The target is an HPt (histidine phosphotransfer) domain-containing protein from Penicillium, and the sequence used here may be just one domain of it. The binding site is a mostly helical surface, where a hydrophobic patch lies beside an acidic loop.

Target sequence: MAPVDTKRAESAKQGPPKLSDYKEILDESTFEQILEMDDDEEDRDFSKSIVYGFFDQAEVTFKKIQTQIDNKNLDELSALGHFLKGSSATLGLIKVKDGCEKIQNFGAHKDETGLIDQPDTEVCLKAIKKTLDEVKVEYRKVEKLLRRYYGEEVKDEEEKPEEEEEVKEQKKEEKPKEEAKQEAKQDAKEANETKETKEPTKEASK

The binder was a 113-residue nanobody, numbered here straight along the chain rather than by an antibody scheme.

Starting sequence: DVQLQASGGGSVQAGGSLRLSCVASQNSFGNRPAGWYRQVPGSQRERVALIGKDKTSYAGSVEGRFTISRDNAKNSIYLQMNNLKPEDSAVYYCRAYLGLFYWGQGTQVTVSS

This is the structural model for those sequences.
């Protein structure tokens, strides 16, 4: 019957994934403009630096968005959404950009289209929280694709579950940090009379 | 909005030198890709030099004469241009990836023979 196919052999680690196979999450023509910064296909240092820098920035921005949801700061949420929308658009990350635009719109007291007012702050905050979870899902898909493109091995089954529904609701993990107690070592002999009282020739002359 | 301020252009005779500077007002350059481009009226901008974390790259026409550098304490990149030729006359723009792509407003370099 249908052979399960021998994917073990084709993970031959030769050749990156074909970006043209991922048109629903990555605009290849836009991303090619990033690749044109490289000297050639064998030296992707410049484009890789941009893409991996975006990953770092996105992770930071996701945390800032969560913080401002907790602070109920819609103005800042709109600004954060606008920023991540722009950087995602620069790389051609279609679904991430679209989700960030929705966050921008909700933060500006609009509905997800930006065409209809939504004056209720709590409705906007709830919508932003839901949208953030959806953006993270799409972000992980394109992050995995691009890490593989640059030669990073992510996983054998490479395609993540198209949607992880519990990832968005369980995170109730608070920060009851308690192991703050640890120190059982007191002054040994620091009574440093190590007076190298000599410091000063600072000559702030002129 | 992030601003890139380019400066240091001017007029020199062939064989002379100039040093261009580009200062970022908000986001740090860090190790992010940044560089210099130039444009002659009627043409598209062309890459002159790029600097990244561990690498620099130069257009063939300027290699050996131009040096790009970065000083993160001053949040600046520089282009030292030596042995200038009339063909180097152009508006020079800095460009950087600081979360988004930004362009400076350009600085004119004119090299007379």
């Amino acid at each position: 019957m249908a052979p399960v196919d021998t994917k073990r052999a084709e993970s031959a680690k030769q050749g990156p994934p074909k970006l043209s196979d991922y048109k629903e999450i990555l605009d290849e023509s836009t991303f090619e403009q990033i690749l044109e910064m490289d000297d050639d296909e064998e030296d992707r240092d410049f484009s890789k630096s941009i893409v991996y820098g975006f990953f770092d920035q996105a992770e930071v921005t996701f945390k800032k968005i969560q913080t401002q949801i907790d602070n109920k700061n819609l103005d800042e949420l709109s600004a954060l959404g606008h920023f991540l929308k722009g950087s995602s658009a620069t790389l051609g990350l279609i679904k991430v950009k679209d989700g960030c635009e929705k966050i921008q719109n909700f933060g500006a007291h609009k509905d997800e289209t930006g065409l209809i007012d939504q004056p209720d702050t709590e409705v906007c905050l709830k919508a932003i929280k839901k949208t953030l979870d959806e953006v993270k899902v799409e972000y992980r898909k394109v992050e995995k694709l691009l890490r593989r493109y640059y030669g990073e091995e992510v996983k054998d089954e490479e395609e993540k579950p198209e949607e992880e529904e519990e990832v968005k609701e369980q995170k109730k993990e608070e920060k009851p940090k308690e192991e703050a107690k640890q120190e059982a070592k007191q002054d040994a002999k620091e009574a440093n009379e190590t007076k190298e009282t000599k410091e000063p020739t600072k000559e702030a002359s002129k | 909005d992030v601003q890139l301020q380019a400066s240091g252009g001017g007029s020199v005779q062939a064989g002379g030198s100039l040093r261009l500077s580009c200062v970022a007002s908000q986001n740090s350059f860090g190790n992010r890709p940044a560089g210099w481009y130039r444009q002659v009226p009627g043409s598209q901008r062309e890459r002159v030099a790029l600097i990244g974390k561990d690498k620099t790259s130069y257009a063939g026409s300027v290699e050996g004469r131009f040096t790009i550098s970065r000083d993160n304490a001053k949040n600046s990149i520089y282009l030292q241009m030596n042995n200038l030729k009339p063909e180097d006359s152009a508006v020079y723009y800095c460009r950087a990836y600081l979360g988004l792509f930004y362009w400076g407003q350009g600085t004119q370099v004119t090299v007379s023979s």

Every structure and binding outcome below was computed, and none was measured in an experiment.

In the starting model, the binder's Pro33, Leu50, Tyr97 and Phe101 covered a patch formed by the target's Ile34, Met37, Phe46 and Ile50. The binder's Arg47, Lys55 and Ser57 faced the loop carrying the target's Asp39 and Asp43. Each mutant was built on the running best and compared with it, beginning with this starting design.

With P33F, K55F and G99E in place, the target was predicted to be engaged far worse than by the running best. Pro33 in CDR1 had rested on the target's Phe46 and Ile50, Lys55 in CDR2 had formed salt bridges with its Asp39 and Asp43, and Gly99 in CDR3 had grazed its Ser87. The mutant had no reliable pose. Added bulk at 33 and lost charge at 55 are plausible causes, but the three substitutions could not be separated.

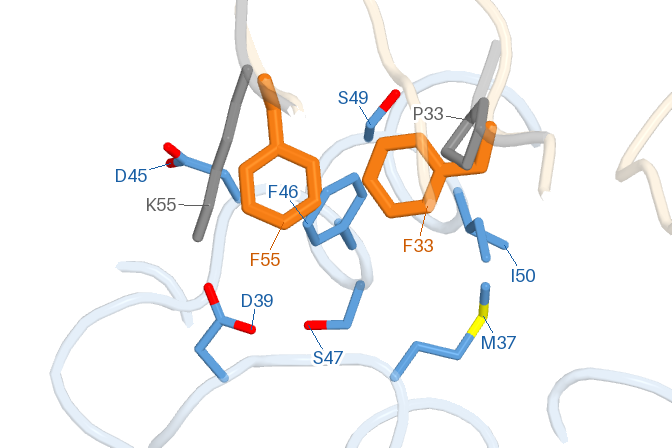
K55F and P33F laid onto the earlier pose near the target's Asp39, Phe46 and Ile50, with old side chains gray, new ones orange and target residues blue. Throughout, dashed lines are the polar contacts of just the one model drawn; the text counts only contacts that most of the models share.

With N31D, R32Q and L100E in place, predicted binding rose. In CDR1, Arg32 had made no lasting contact, whereas Gln32 hydrogen-bonded to both the side chain and backbone of the target's Ser49, a natural job for an amide. Asp31 only brushed Ser49, and Glu100 in CDR3 traded leucine's packing against the target's Gly86 for a light touch on Gly86 and Thr90. The new hydrogen bonds are a tempting explanation, though the pose also shifted and no substitution was tested alone. All three were carried forward as the running best.

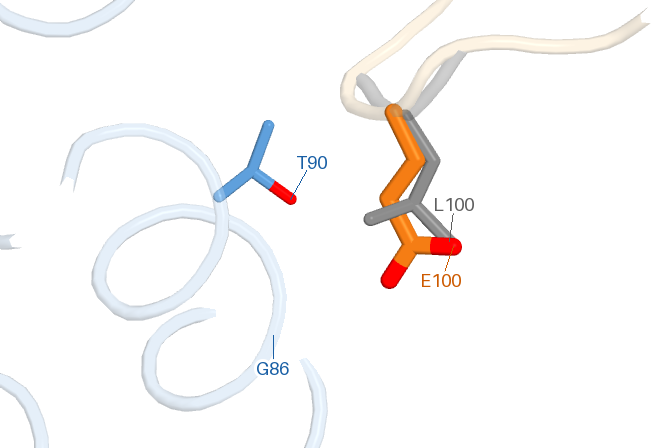
L100E beside the target's Gly86 and Thr90, with the old binder laid onto the new pose.

Predicted binding after G52P deteriorated sharply. Gly52 in CDR2 had sat just within reach of the target's Phe46, and with proline there the complex could not be modelled with confidence. Proline adds a ring and restricts the backbone, so this spot may need glycine's small size or its flexibility.

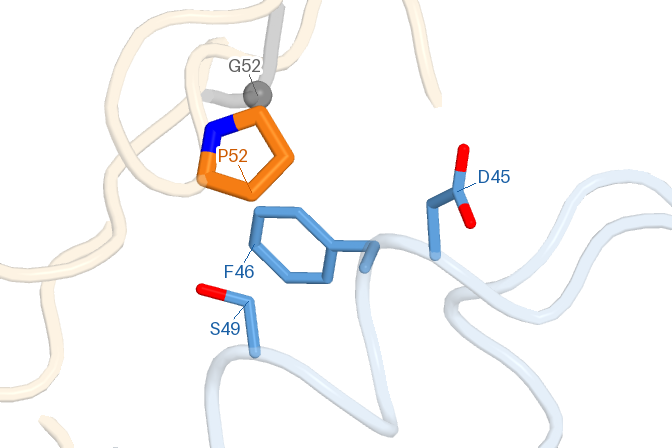
G52P near the target's Asp45, Phe46 and Ser49.

After S57A, the binder was expected to hold the target more loosely than the running best did. Ser57 in CDR2 had packed against the target's Phe46 and hydrogen-bonded to its Asp39. Alanine kept the packing but had no hydroxyl to offer the aspartate, which probably explains the loss. The binder's Gln32 also lost its bond to the backbone of the target's Ser49.

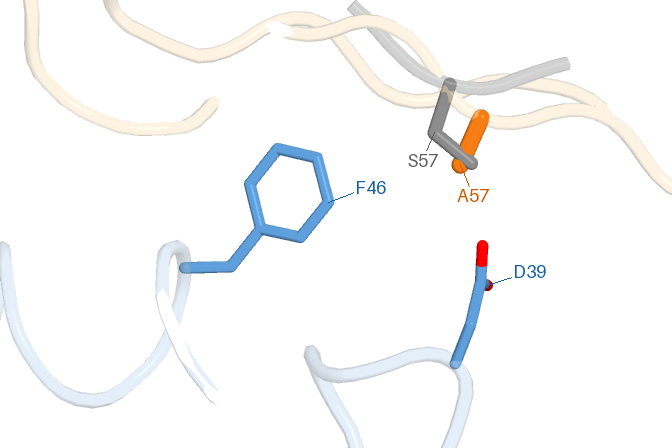
S57A with the target's Asp39 and Phe46.

Computed affinity following P33G, L50D and L98P turned out much lower. Pro33 had been lying against the target's Phe46, Ser49 and Ile50, and Leu50 in CDR2 against its Met37 and Phe46. Leu98 in CDR3 had no consistent partner. No dependable pose emerged from a combination that removed two nonpolar contacts and could also have reshaped two loops.

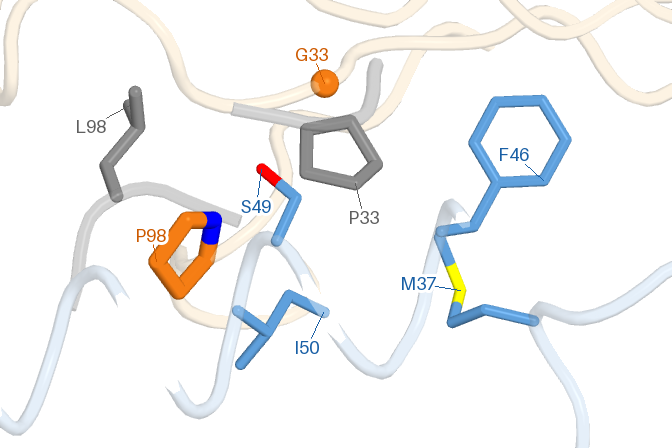
L98P and P33G laid onto the earlier pose, with the target's Met37, Phe46, Ser49 and Ile50.

The mutant carrying only L50D was predicted to bind the target far worse. It too lacked a credible pose, so this substitution was enough by itself to disrupt the modelled complex. Leucine suits the greasy side chains of the target's Met37 and Phe46. Aspartate would probably have to shed water there with nothing to compensate its charge.

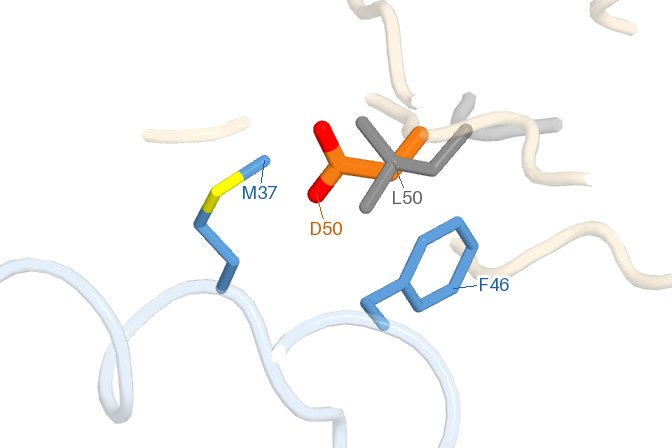
L50D beside the target's Met37 and Phe46.

With I51V, K55R and F101L in place, the modelled target was engaged about as well as by the running best. Val51 in CDR2 skimmed the target's Phe46, as isoleucine had. Arg55 formed salt bridges with the target's Asp39, Asp43 and Asp45, where lysine in the running best reached only Asp43, and the binder's Arg47 gained loop contacts as the pose shifted. In CDR3, however, Leu101 kept the target's Ile34 and Met37 but lost phenylalanine's reach to Ile50 and Thr90. Gains and losses may have cancelled, and the substitutions were not kept.

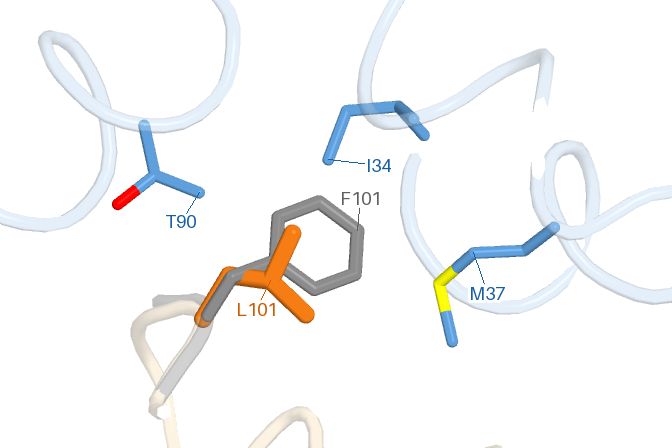
F101L with the target's Ile34, Met37 and Thr90, the old binder laid onto the new pose.

With Y97F in place, predicted binding stayed level. The ring in CDR3 still lay against the target's Ile50 and, in a shifted pose, also met its Thr90. This suggests that the ring did the work and the hydroxyl was dispensable. The running best kept its tyrosine.

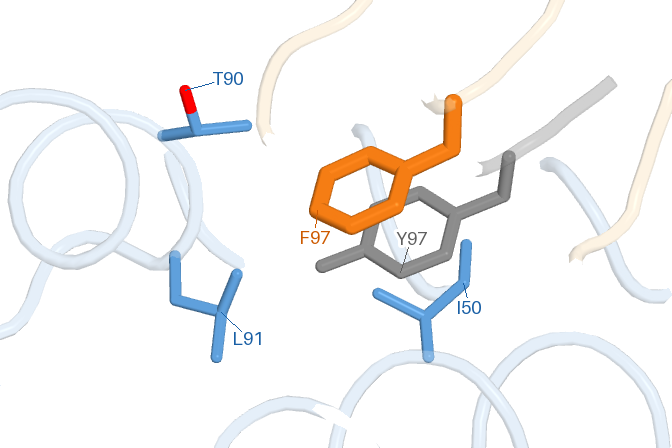
Y97F among the target's Ile50, Thr90 and Leu91.

Modelled binding after F29L, Q32Y and E100L deteriorated. Position 29 in CDR1 made no lasting contact with either side chain, and Leu100 restored the original packing on the target's Gly86. Tyr32 merely grazed the target's Ser49 and Gly53, giving up the hydrogen bonds of Gln32. That fits a useful role for glutamine, although the other two substitutions may have contributed.

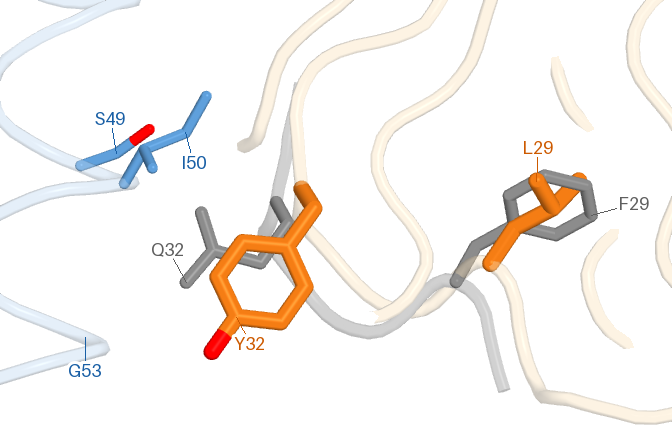
Q32Y and F29L, with the target's Ser49, Ile50 and Gly53.

After S57R, the binder was predicted to grip the target more loosely than the running best did. Arginine replaced serine's hydrogen bond with salt bridges to the target's Asp39 and Asp43 and still touched Phe46. The pose shifted, bringing the binder's Lys55 to the target's Asp45 and its Tyr97 to the target's Leu91. These added contacts do not explain the decline. Taken with S57A, the result hints that position 57 suits a side chain that is both small and able to hydrogen-bond.

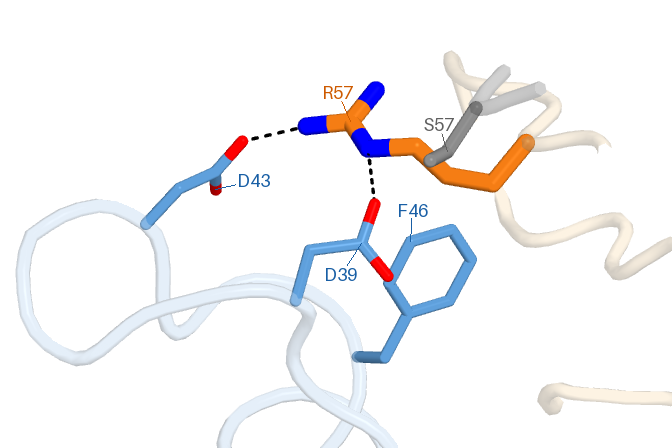
S57R near the target's Asp39, Asp43 and Phe46.

Expected affinity following P33Y, S57N and Y102K was far lower. The mutant put a large ring where Pro33 had met the target's Phe46, Ser49 and Ile50, and altered the serine that bonded to its Asp39. It also replaced Tyr102 in CDR3, which had no regular contact. With no trustworthy pose, the blame could not be assigned.

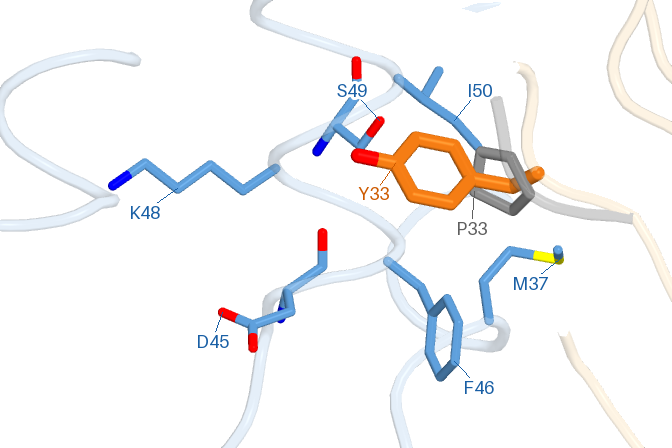
P33Y laid onto the earlier pose, near the target's Met37, Phe46, Ser49 and Ile50.

The Y102R mutant was predicted to bind the target worse. Neither tyrosine nor arginine held a steady contact here, so the effect may have been indirect. The pose moved, and the binder's Lys55 gained a salt bridge to the target's Asp45 while its Gln32 lost the bond to the backbone of the target's Ser49.

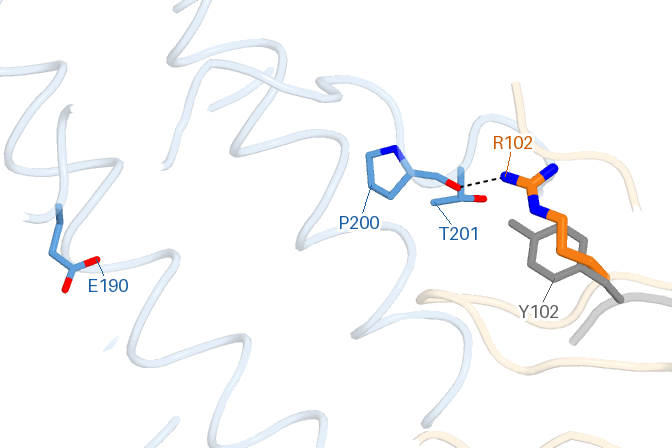
Y102R with the target's Glu190, Pro200 and Thr201.

With G52D in place, the target was engaged far worse in the prediction than by the running best. Glycine's faint contact with the target's Phe46 gave way to a complex with no reliable pose. Aspartate and proline have little in common, so their shared result suggests that position 52 has little room for a side chain or needs a backbone shape that glycine allows.

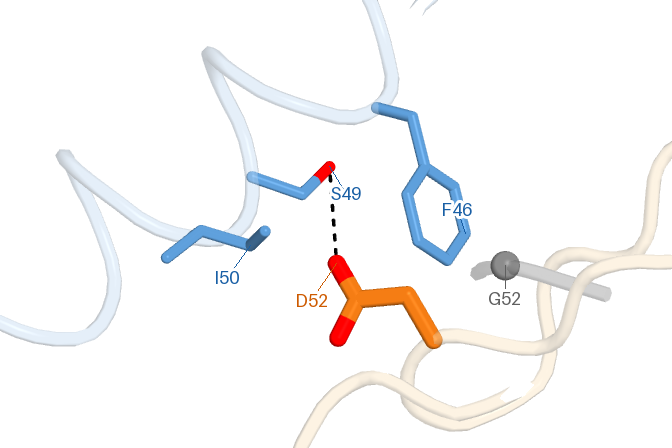
G52D near the target's Phe46, Ser49 and Ile50.

With G99M in place, predicted binding rose sharply. Gly99 had only skimmed the target's Ser87 and Thr90. In a shifted pose, methionine packed against the target's Phe54, Gln57, Phe83 and Ser87. Its long, flexible, nonpolar side chain is well suited to aromatic neighbours, and it probably filled space that glycine had left empty. G99M joined the three earlier substitutions in the new running best.

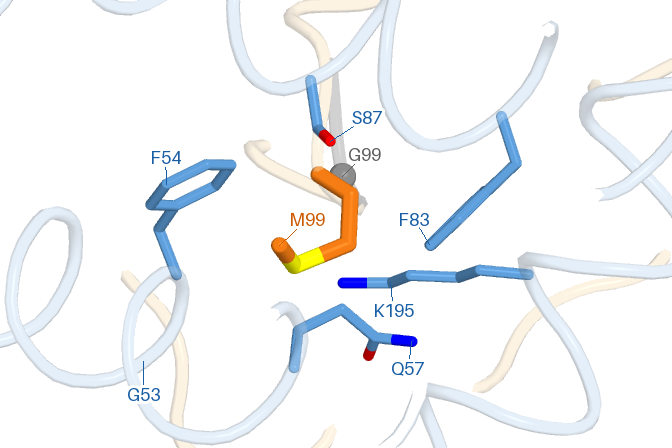
G99M among the target's Phe54, Gln57, Phe83 and Ser87, with the old binder laid onto the new pose.

Computed binding after P33Y, this time alone, deteriorated greatly. Tyrosine kept proline's contacts with the target's Phe46 and Ile50, added Met37 and Ser49, and even hydrogen-bonded to Ser49. But the pose shifted, and the binder's neighbouring Gln32 lost its own hydrogen bonds to that serine. The larger ring seems to have made its contacts at the expense of the surrounding fit.

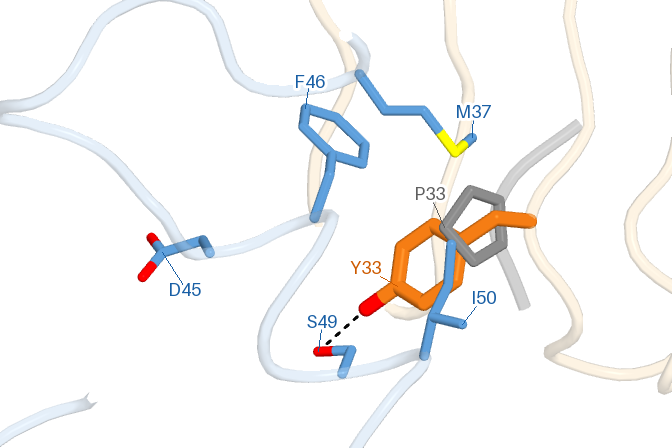
P33Y with the target's Met37, Phe46, Ser49 and Ile50.

After Y102W, the binder was predicted to hold the target much more loosely than the running best did. In the pose adopted with Met99, Tyr102 packed against the target's Lys198 and hydrogen-bonded to it. Tryptophan, bulkier and lacking the hydroxyl, found no stable partner. The binder shifted, and although its Tyr97 and Leu98 gained packing, Gln32 let go of the target's Ser49 and Lys55 lost the target's Asp39. As with arginine, replacing this tyrosine appeared to disturb contacts elsewhere.

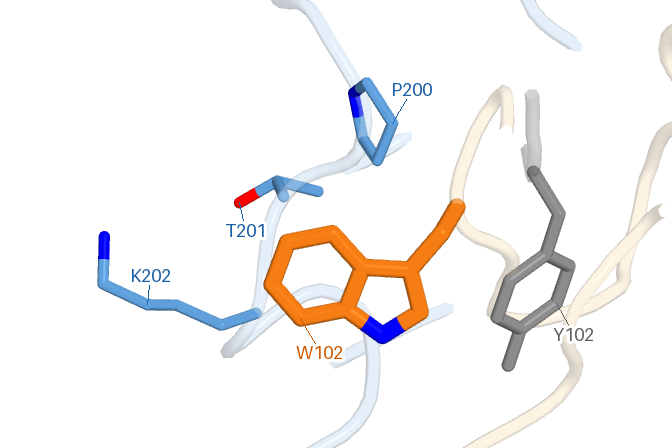
Y102W near the target's Pro200, Thr201 and Lys202, with the old binder laid onto the new pose.

Predicted affinity following Q32N, M99N and E100R turned out far lower. Asn32, one carbon shorter than glutamine, no longer reached the target's Ser49. Asn99 touched the target's Phe83 and made a backbone hydrogen bond to Ser87, but lost Phe54 and Gln57. Arg100 lay against the target's Thr90 instead of Gly86 in the altered pose. Shortening the side chains at 32 and 99 is a plausible cause, though no substitution was isolated.

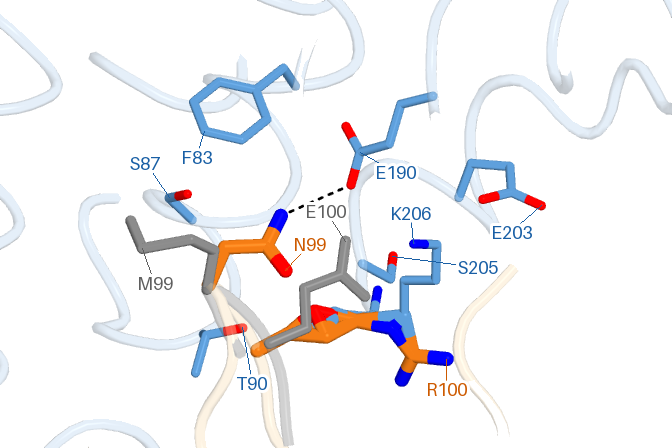
M99N and E100R with target residues including Phe83, Ser87 and Thr90, the old binder laid onto the new pose.

The best design overall carried N31D, R32Q, G99M and L100E. It was predicted to bind far better than the starting nanobody, and its interface was modelled with confidence.

Final sequence: DVQLQASGGGSVQAGGSLRLSCVASQNSFGDQPAGWYRQVPGSQRERVALIGKDKTSYAGSVEGRFTISRDNAKNSIYLQMNNLKPEDSAVYYCRAYLMEFYWGQGTQVTVSS

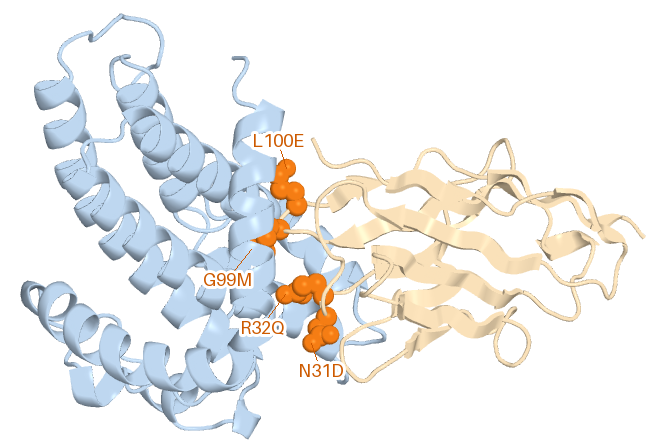
The final complex, with the target pale blue, the binder pale orange and side chains that differ from the start shown as orange spheres.

The predictions favor a binder that covers the target's Ile34, Met37, Phe46 and Ile50 with nonpolar side chains: a compact proline at 33, leucine at 50, an aromatic ring at 97 and phenylalanine at 101, where leucine was tolerated alongside other changes. The clearest gain came from a long hydrophobic side chain at 99, reaching the target's Phe54 and Phe83.

Around that core, the models favor positive residues at 47 and 55 and a small hydroxyl at 57 for the target's acidic loop. They also favor tyrosine at 102 against the target's Lys198 and glutamine at 32 for its Ser49, though glutamine was only ever changed together with other residues. They argue against replacing the binder's Gly52, placing an acid at 50, or adding bulk at 33, 57 or 102. Extra contacts did not bring better predicted binding when they came at the cost of hydrogen bonds already in place.